Scientist: The target is the ascorbate-specific PTS system EIIA component from Coriobacteriia: MLKDLLTTDLVSIGAHAEDWREAVRVAGGLLERAGKCDSSYTDAMIASVEKFGPYMVLEEGIAMPHAQSDGNVSEPGICVVTLAEPVKFGHEEFDPVRVLIGICAPDPKAHLAALSELSVIFECEDVVDRLCACKSAEEVLATIEALL

The starting nanobody, numbered sequentially, is: QVQLQESGGGLVQAGGSLRLSCAASERTARLPLMGWFRQGPGKEREFAAAINWDGRITYYADSVKGRFTISRDNDKNTVYLQMNSLKPDDTAVYYCAAMRLFLEDRVSDPEFYLYWGQGTQVTVSS

Modelled complex:
Amino acid sequence: MLKDLLTTDLVSIGAHAEDWREAVRVAGGLLERAGKCDSSYTDAMIASVEKFGPYMVLEEGIAMPHAQSDGNVSEPGICVVTLAEPVKFGHEEFDPVRVLIGICAPDPKAHLAALSELSVIFECEDVVDRLCACKSAEEVLATIEALL
Amino acid sequence: QVQLQESGGGLVQAGGSLRLSCAASERTARLPLMGWFRQGPGKEREFAAAINWDGRITYYADSVKGRFTISRDNDKNTVYLQMNSLKPDDTAVYYCAAMRLFLEDRVSDPEFYLYWGQGTQVTVSS
């Protein structure tokens, strides 16, 4: 299950970002440092928002950064970022974003599987407040596991 | 709870026009992409058209390009498919669908659409 890939090194709590590009870079950086993808995947996530708009902002306060992989993702990955200050992505209804749940996968079906496993998070009304209240990566992992 | 509901199907003569509507729940209407698929007699479900959440980007199957127009009214949470110059080969059940994981190269792949309506029958007589 993709949730089994979430480890403490894939969590950033209280991250600072001046804009949505920096926020996506924080999420992509976690995946890169864990060896899941290279920086061109993070670049692709940013380029996708520039091309298509803030499609990754899926519910109030939550974005799920993702992009098509093109040989730049070696393994499935998931990361969680809570932001110290909310960031606007330009979504007319769901801004500002406080939490990013980034995903990468080497192929589209693996991406779809990840979304399937994470969908309950986007349906939880208080998930943003619960994740933002976490003070450690272990608390984030426990919170996510309890929802999945 | 109903996420997507199609209407506007019916019987029409070749060369005629129909407009399909897809009423979406408020949450579903805000997903990145909504689209139309169709399934003709003895055929697999195939992509017809899609439109992004703010209406600025549209996609069409080659078989309908120039004849079909997808649009949306976000105040009514409704997506429309205007079908002109209809042919007997356009006879199908038309399904509205919505995509949460937006991958541009999967816009035409029904497996990547999370929510589906019940479908509305369009019959084009010769």

Colleague: All structures and binding effects here are predicted, not measured.

Scientist: Say we engineer Leu101Asn into the binder's CDR3, where leucine packs against target His66 and His111. Gain, loss or no real change?

Colleague: No real change is predicted, so leucine stays. Asparagine keeps target His66, reaches Leu115 and hydrogen-bonds to His111, perhaps offsetting the lost hydrophobic surface.

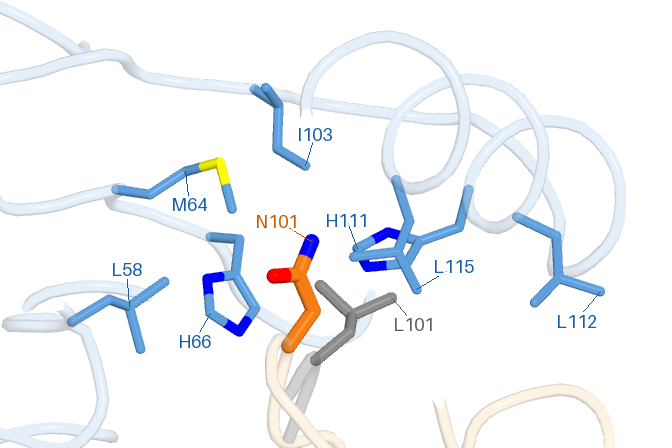
Leu101Asn near target His66, His111 and Leu115, with the old side chain gray, the new orange and target residues blue. Throughout, dashed lines are the polar contacts of just the one model drawn; the text follows the consensus of the predictions, so the two can differ.

Scientist: Is a mutant with Leu101Phe and Phe102Leu a better binder? Phe102 lies against target Phe52 and Tyr55, its backbone hydrogen-bonded to His66.

Colleague: Yes, it is predicted to be better and becomes the best design so far. Leu102 preserves those contacts, while Phe101 shifts onto target Leu58, Leu115, Ser116 and Ser119. The ring may fill this partly hydrophobic surface better, though either mutation could contribute.

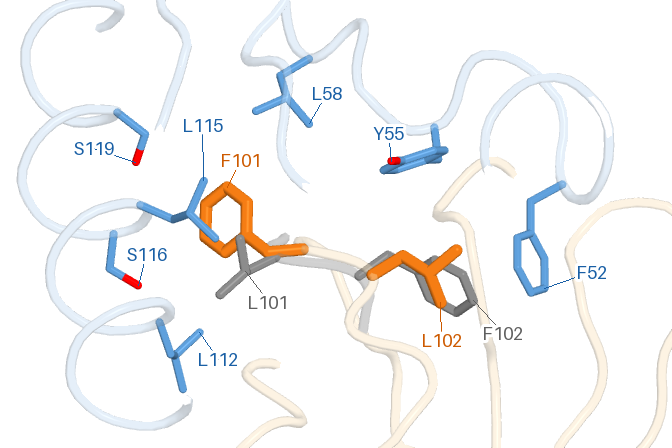
Leu101Phe and Phe102Leu near target Phe52, Tyr55, Leu58 and Leu115.

Scientist: Imagine adding only Glu111Phe, replacing a CDR3 salt bridge to target Lys109. How would affinity compare?

Colleague: Predicted affinity is comparable, so glutamate stays. The ring rests on target Lys109 and Leu112, apparently trading charge pairing for packing of similar value.

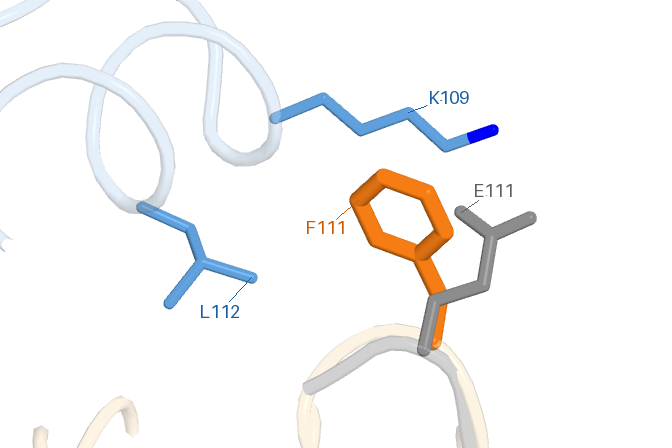
Glu111Phe beside target Lys109 and Leu112.

Scientist: Does Leu103Tyr bind better or worse than the best design so far? That CDR3 leucine sits against target His111.

Colleague: Worse, by prediction, so leucine stays. Tyrosine packs on target His111 and Leu112 and hydrogen-bonds to both, while binder Phe101 leaves target Ser119. The added contacts don't explain the drop.

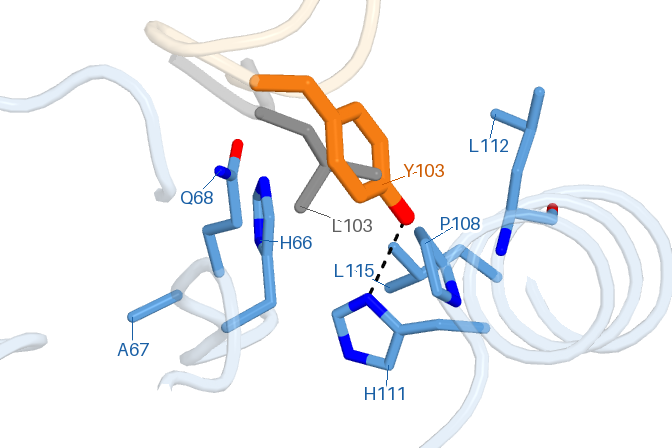
Leu103Tyr near target His66, His111 and Leu112.

Scientist: Gain, loss or no change from Leu102Ile? The leucine touches target Phe52 and Tyr55 and keeps the backbone bond to His66.

Colleague: A predicted loss, so we keep leucine. Isoleucine touches both rings, but the hydrogen bond disappears. Branching next to the backbone may disturb the geometry that bond needs.

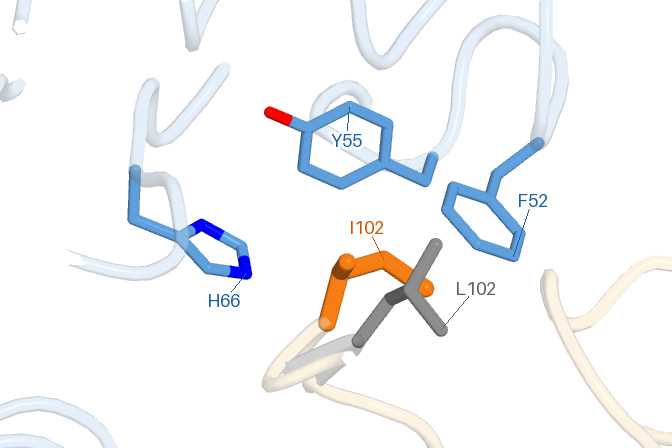
Leu102Ile with target Phe52, Tyr55 and His66.

Scientist: Say we combine Arg30Tyr, Trp53Leu and Leu103Val. In CDR1, Arg30 pairs with target Glu92 and Glu93; in CDR2, Trp53 hydrogen-bonds to target Phe52's backbone; Leu103 touches target His111. What happens to binding?

Colleague: It is predicted to fall, and none is kept. Tyr30 swaps salt bridges for packing on target Phe94, Leu53 has no lasting contact, and Val103 only grazes target Pro108. Binder Leu102's backbone bond also goes. Lost polar interactions may be responsible, but no single mutation can be blamed.

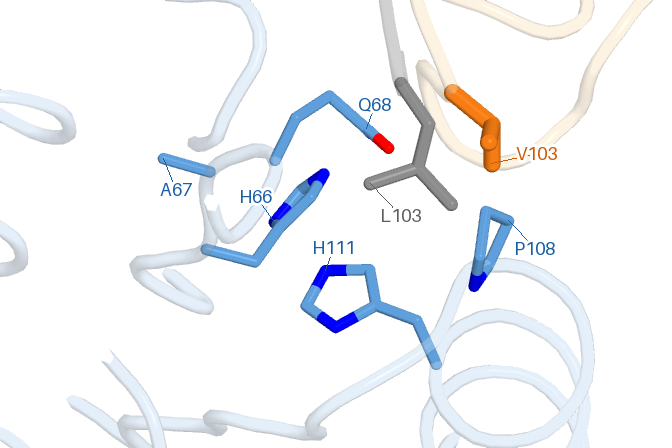
Leu103Val near target Gln68, Pro108 and His111.

Scientist: Is a CDR3 mutant with Arg100Leu, Arg106Tyr and Phe112Ala a better binder? Arg100 pairs with target Glu59, Arg106 touches target Pro108, and Phe112 covers target Pro108, Lys109 and Leu112.

Colleague: Yes, predicted binding improves, making this the best design so far. Leu100 packs on target Met64 and Ser116, Tyr106 on target Gln68 and Lys109, and Ala112 just brushes target Leu112. Leucine may suit the methionine, and removing arginine near a lysine may ease repulsion, but the credit belongs to the set.

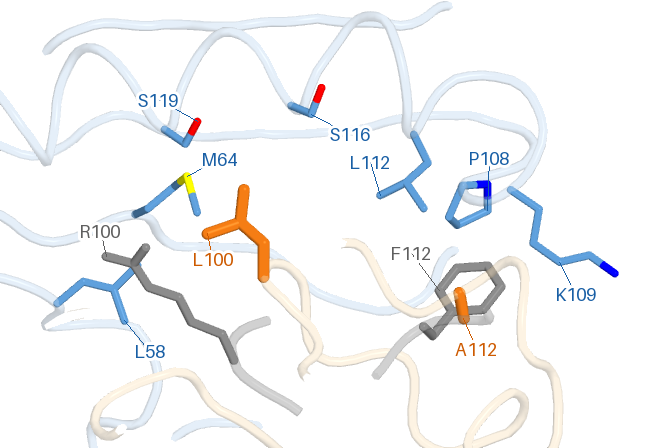
Arg100Leu and Phe112Ala near target Met64, Pro108, Leu112 and Ser116.

Scientist: Imagine Ile57Tyr with Tyr59Asn in CDR2. Ile57 rests on target Phe52, which Tyr59 scarcely reaches. How would affinity compare?

Colleague: It is expected to be roughly unchanged, so neither is kept. Tyr57 retains target Phe52 and hydrogen-bonds to Lys51's backbone, while Asn59 makes no persistent contact. This edge may be tolerant, or the effects may cancel.

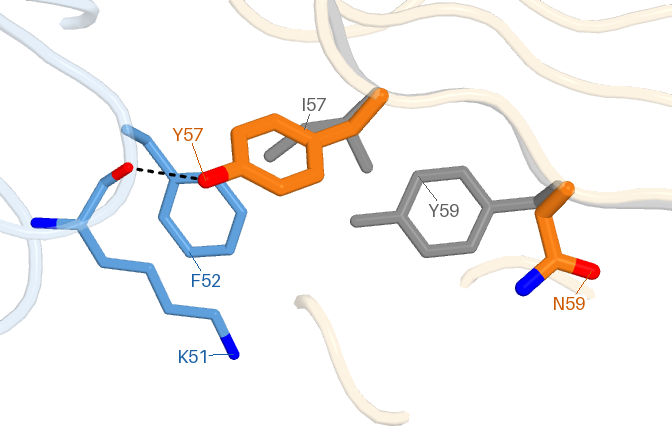
Ile57Tyr and Tyr59Asn beside target Lys51 and Phe52.

Scientist: Would Phe101Tyr bind better or worse? The phenylalanine now sits among target Met64, His66, Ile103, Leu112 and Leu115.

Colleague: Predicted binding drops, so phenylalanine stays. Tyrosine gains target Pro108 but loses Met64 and Ile103. Since the smaller asparagine was tolerated earlier, the trouble may be fitting the extra hydroxyl rather than polarity alone.

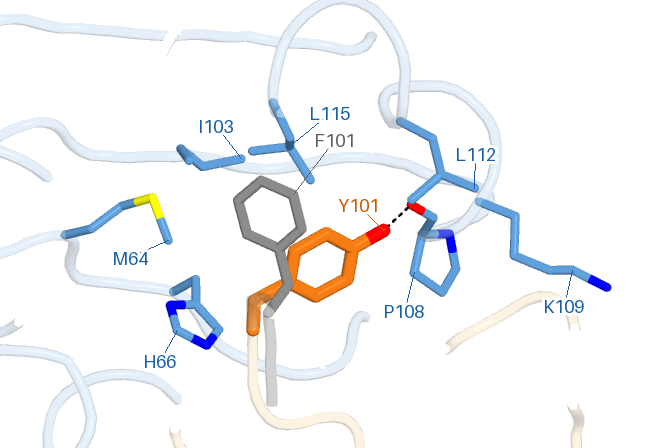
Phe101Tyr among target Met64, His66, Ile103 and Leu115.

Scientist: Gain, loss or no change from Arg27Asn, Trp53His and Arg56Met? In CDR1, Arg27 pairs with target Glu59, hydrogen-bonds to Phe122's backbone and touches Glu123. Trp53 and Arg56 both hydrogen-bond to target Phe52's backbone, and Trp53 covers target Gly53, Pro54, Tyr55 and His91.

Colleague: A large predicted loss, and all are discarded. Asn27 hydrogen-bonds to target Glu93 instead, His53 loses target His91, and Met56 makes no stable contact. Both bonds to target Phe52 vanish, as does binder Arg30's salt bridge to target Glu93. Loosening CDR1 and CDR2 together probably accounts for it.

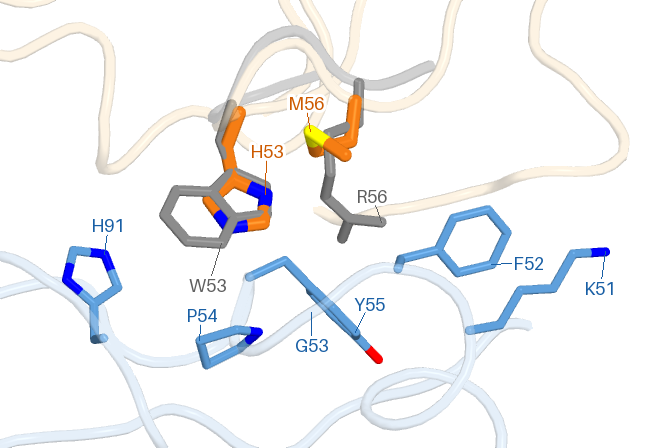
Trp53His and Arg56Met near target Phe52, Pro54, Tyr55 and His91.

Scientist: Say we introduce Phe101Leu, Leu103Tyr and Tyr106Gln. Phe101 occupies that hydrophobic patch, Leu103 now touches target Gln68 and Pro108, and Tyr106 touches target Gln68 and Lys109. Gain, loss or no real change?

Colleague: A computed loss, so none carries forward. Leu101 gives up target Met64 and Leu112, and Gln106 touches only target Pro108. Tyr103 adds contacts, including a hydrogen bond to target His111, but was already unfavorable alone. Removing the rings at 101 and 106 may also cost packing.

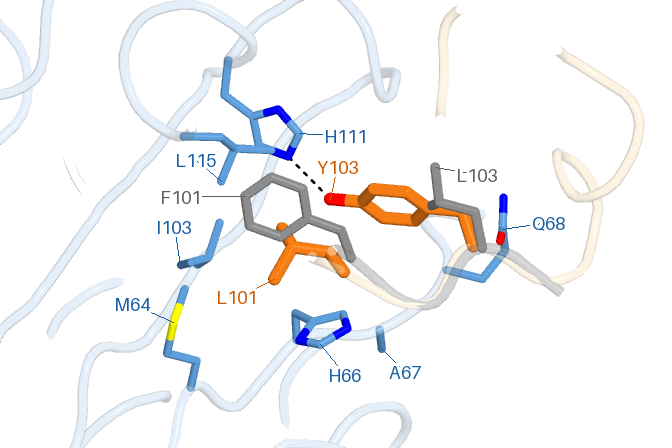
Phe101Leu and Leu103Tyr near target Met64, Gln68, His111 and Leu115.

Scientist: Is the Leu102Arg, Glu104Gly mutant a better binder? Leu102 has its usual contacts, while CDR3's Glu104 pairs with target Lys51, touches Phe52 and makes a backbone hydrogen bond to Gln68.

Colleague: No, it is predicted to be poorer and is set aside. Arg102 keeps leucine's contacts, but Gly104 retains only the backbone bond. The missing salt bridge and packing, or glycine's flexibility, could explain this, though arginine may contribute.

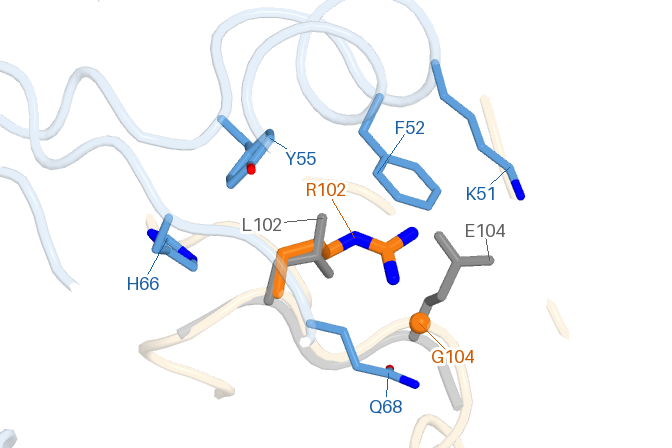
Leu102Arg and Glu104Gly near target Lys51, Phe52, Tyr55 and Gln68.

Scientist: Imagine only Arg27Phe, replacing the arginine that contacts target Glu59, Phe122 and Glu123. How would affinity compare?

Colleague: Predicted affinity is higher, and this becomes the best design so far. Phenylalanine packs along the target helix at Ser119, Phe122 and Glu123. Covering that surface seems worth more than arginine's salt bridge and hydrogen bond, for which water competes.

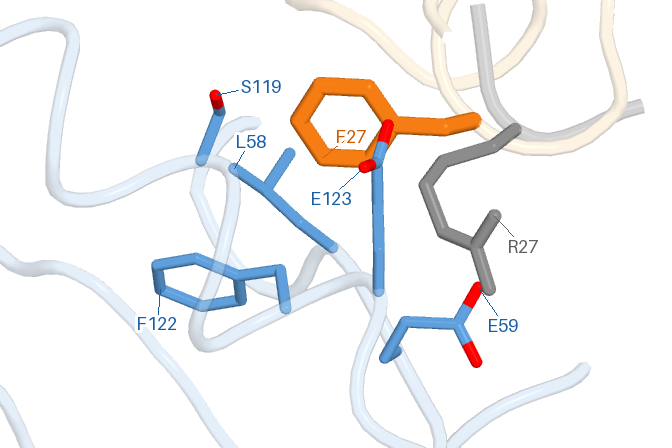
Arg27Phe near target Glu59, Ser119, Phe122 and Glu123.

Scientist: Do Leu103Val and Glu111Arg together bind better or worse? Leu103 touches target Gln68 and Pro108, and Glu111 pairs with target Lys109.

Colleague: Far worse, by prediction, so both are dropped. Valine loses target Pro108, arginine puts positive charge beside target Lys109, and CDR1 contacts rearrange. Removing this salt bridge was harmless with phenylalanine, so repulsion, valine's shorter reach or both are likelier causes.

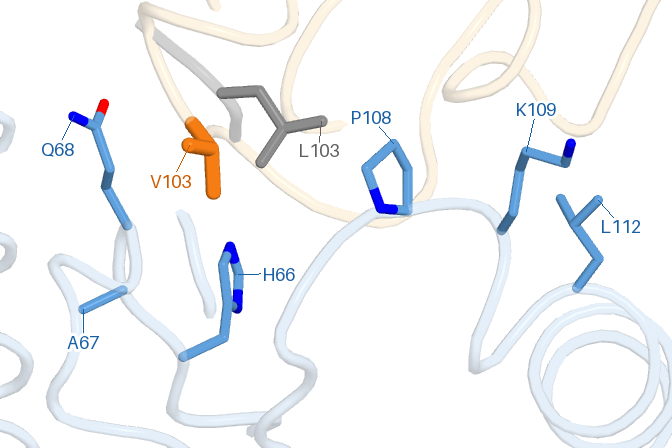
Leu103Val near target Gln68, Pro108 and Lys109.

Scientist: Gain, loss or no change from Leu103Arg with Leu114Tyr? Leu103 sits as before, and CDR3's Leu114 packs on target Leu112 and Ser116.

Colleague: A predicted loss, so both leucines stay. Arg103 keeps its neighbors and hydrogen-bonds to target Pro108's backbone. Tyr114 moves onto target Leu115, and binder Leu100 loses target Ser116. Disturbed packing along that helix may outweigh the new bond, though the mutations aren't separated.

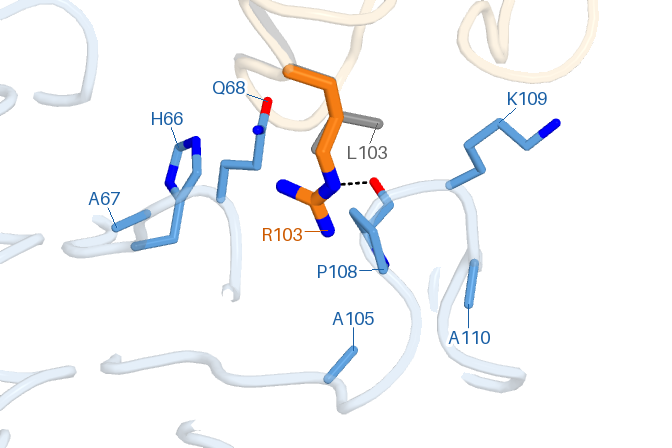
Leu103Arg near target Gln68, Pro108 and Lys109.

Scientist: Which design is best overall?

Colleague: The one with Arg27Phe, Arg100Leu, Leu101Phe, Phe102Leu, Arg106Tyr and Phe112Ala, predicted to bind far better than the start, with a confidently modelled interface: QVQLQESGGGLVQAGGSLRLSCAASEFTARLPLMGWFRQGPGKEREFAAAINWDGRITYYADSVKGRFTISRDNDKNTVYLQMNSLKPDDTAVYYCAAMLFLLEDYVSDPEAYLYWGQGTQVTVSS

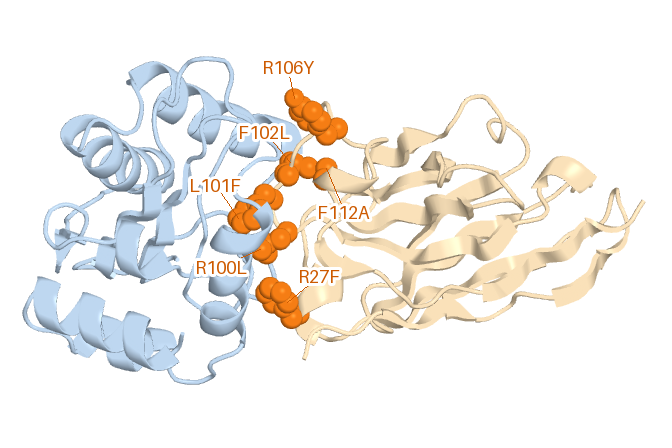
The final complex, with the target pale blue, the binder pale orange and side chains that differ from the start as orange spheres.

Scientist: What does this target want from a binder?

Colleague: The predictions favor hydrophobic side chains that fit closely: binder Phe101 among target Met64, Ile103, Leu112 and Leu115, and binder Phe27 against target Phe122. They favor leucine at 102, on target Phe52 and Tyr55 with its backbone bonded to His66, and at 103, beside target Gln68 and Pro108. Binder Leu100, Tyr106 and Ala112 are supported as a group.

Around that core, they favor keeping binder Trp53 and Leu114, along with the salt bridges from binder Arg30 to target Glu93 and binder Glu104 to target Lys51, though these were only changed in combinations. They argue against tyrosine at 101 or 103, isoleucine at 102 and, less certainly, valine at 103 or positive charge facing target Lys109. Extra hydrogen bonds alone do not reliably improve predicted binding.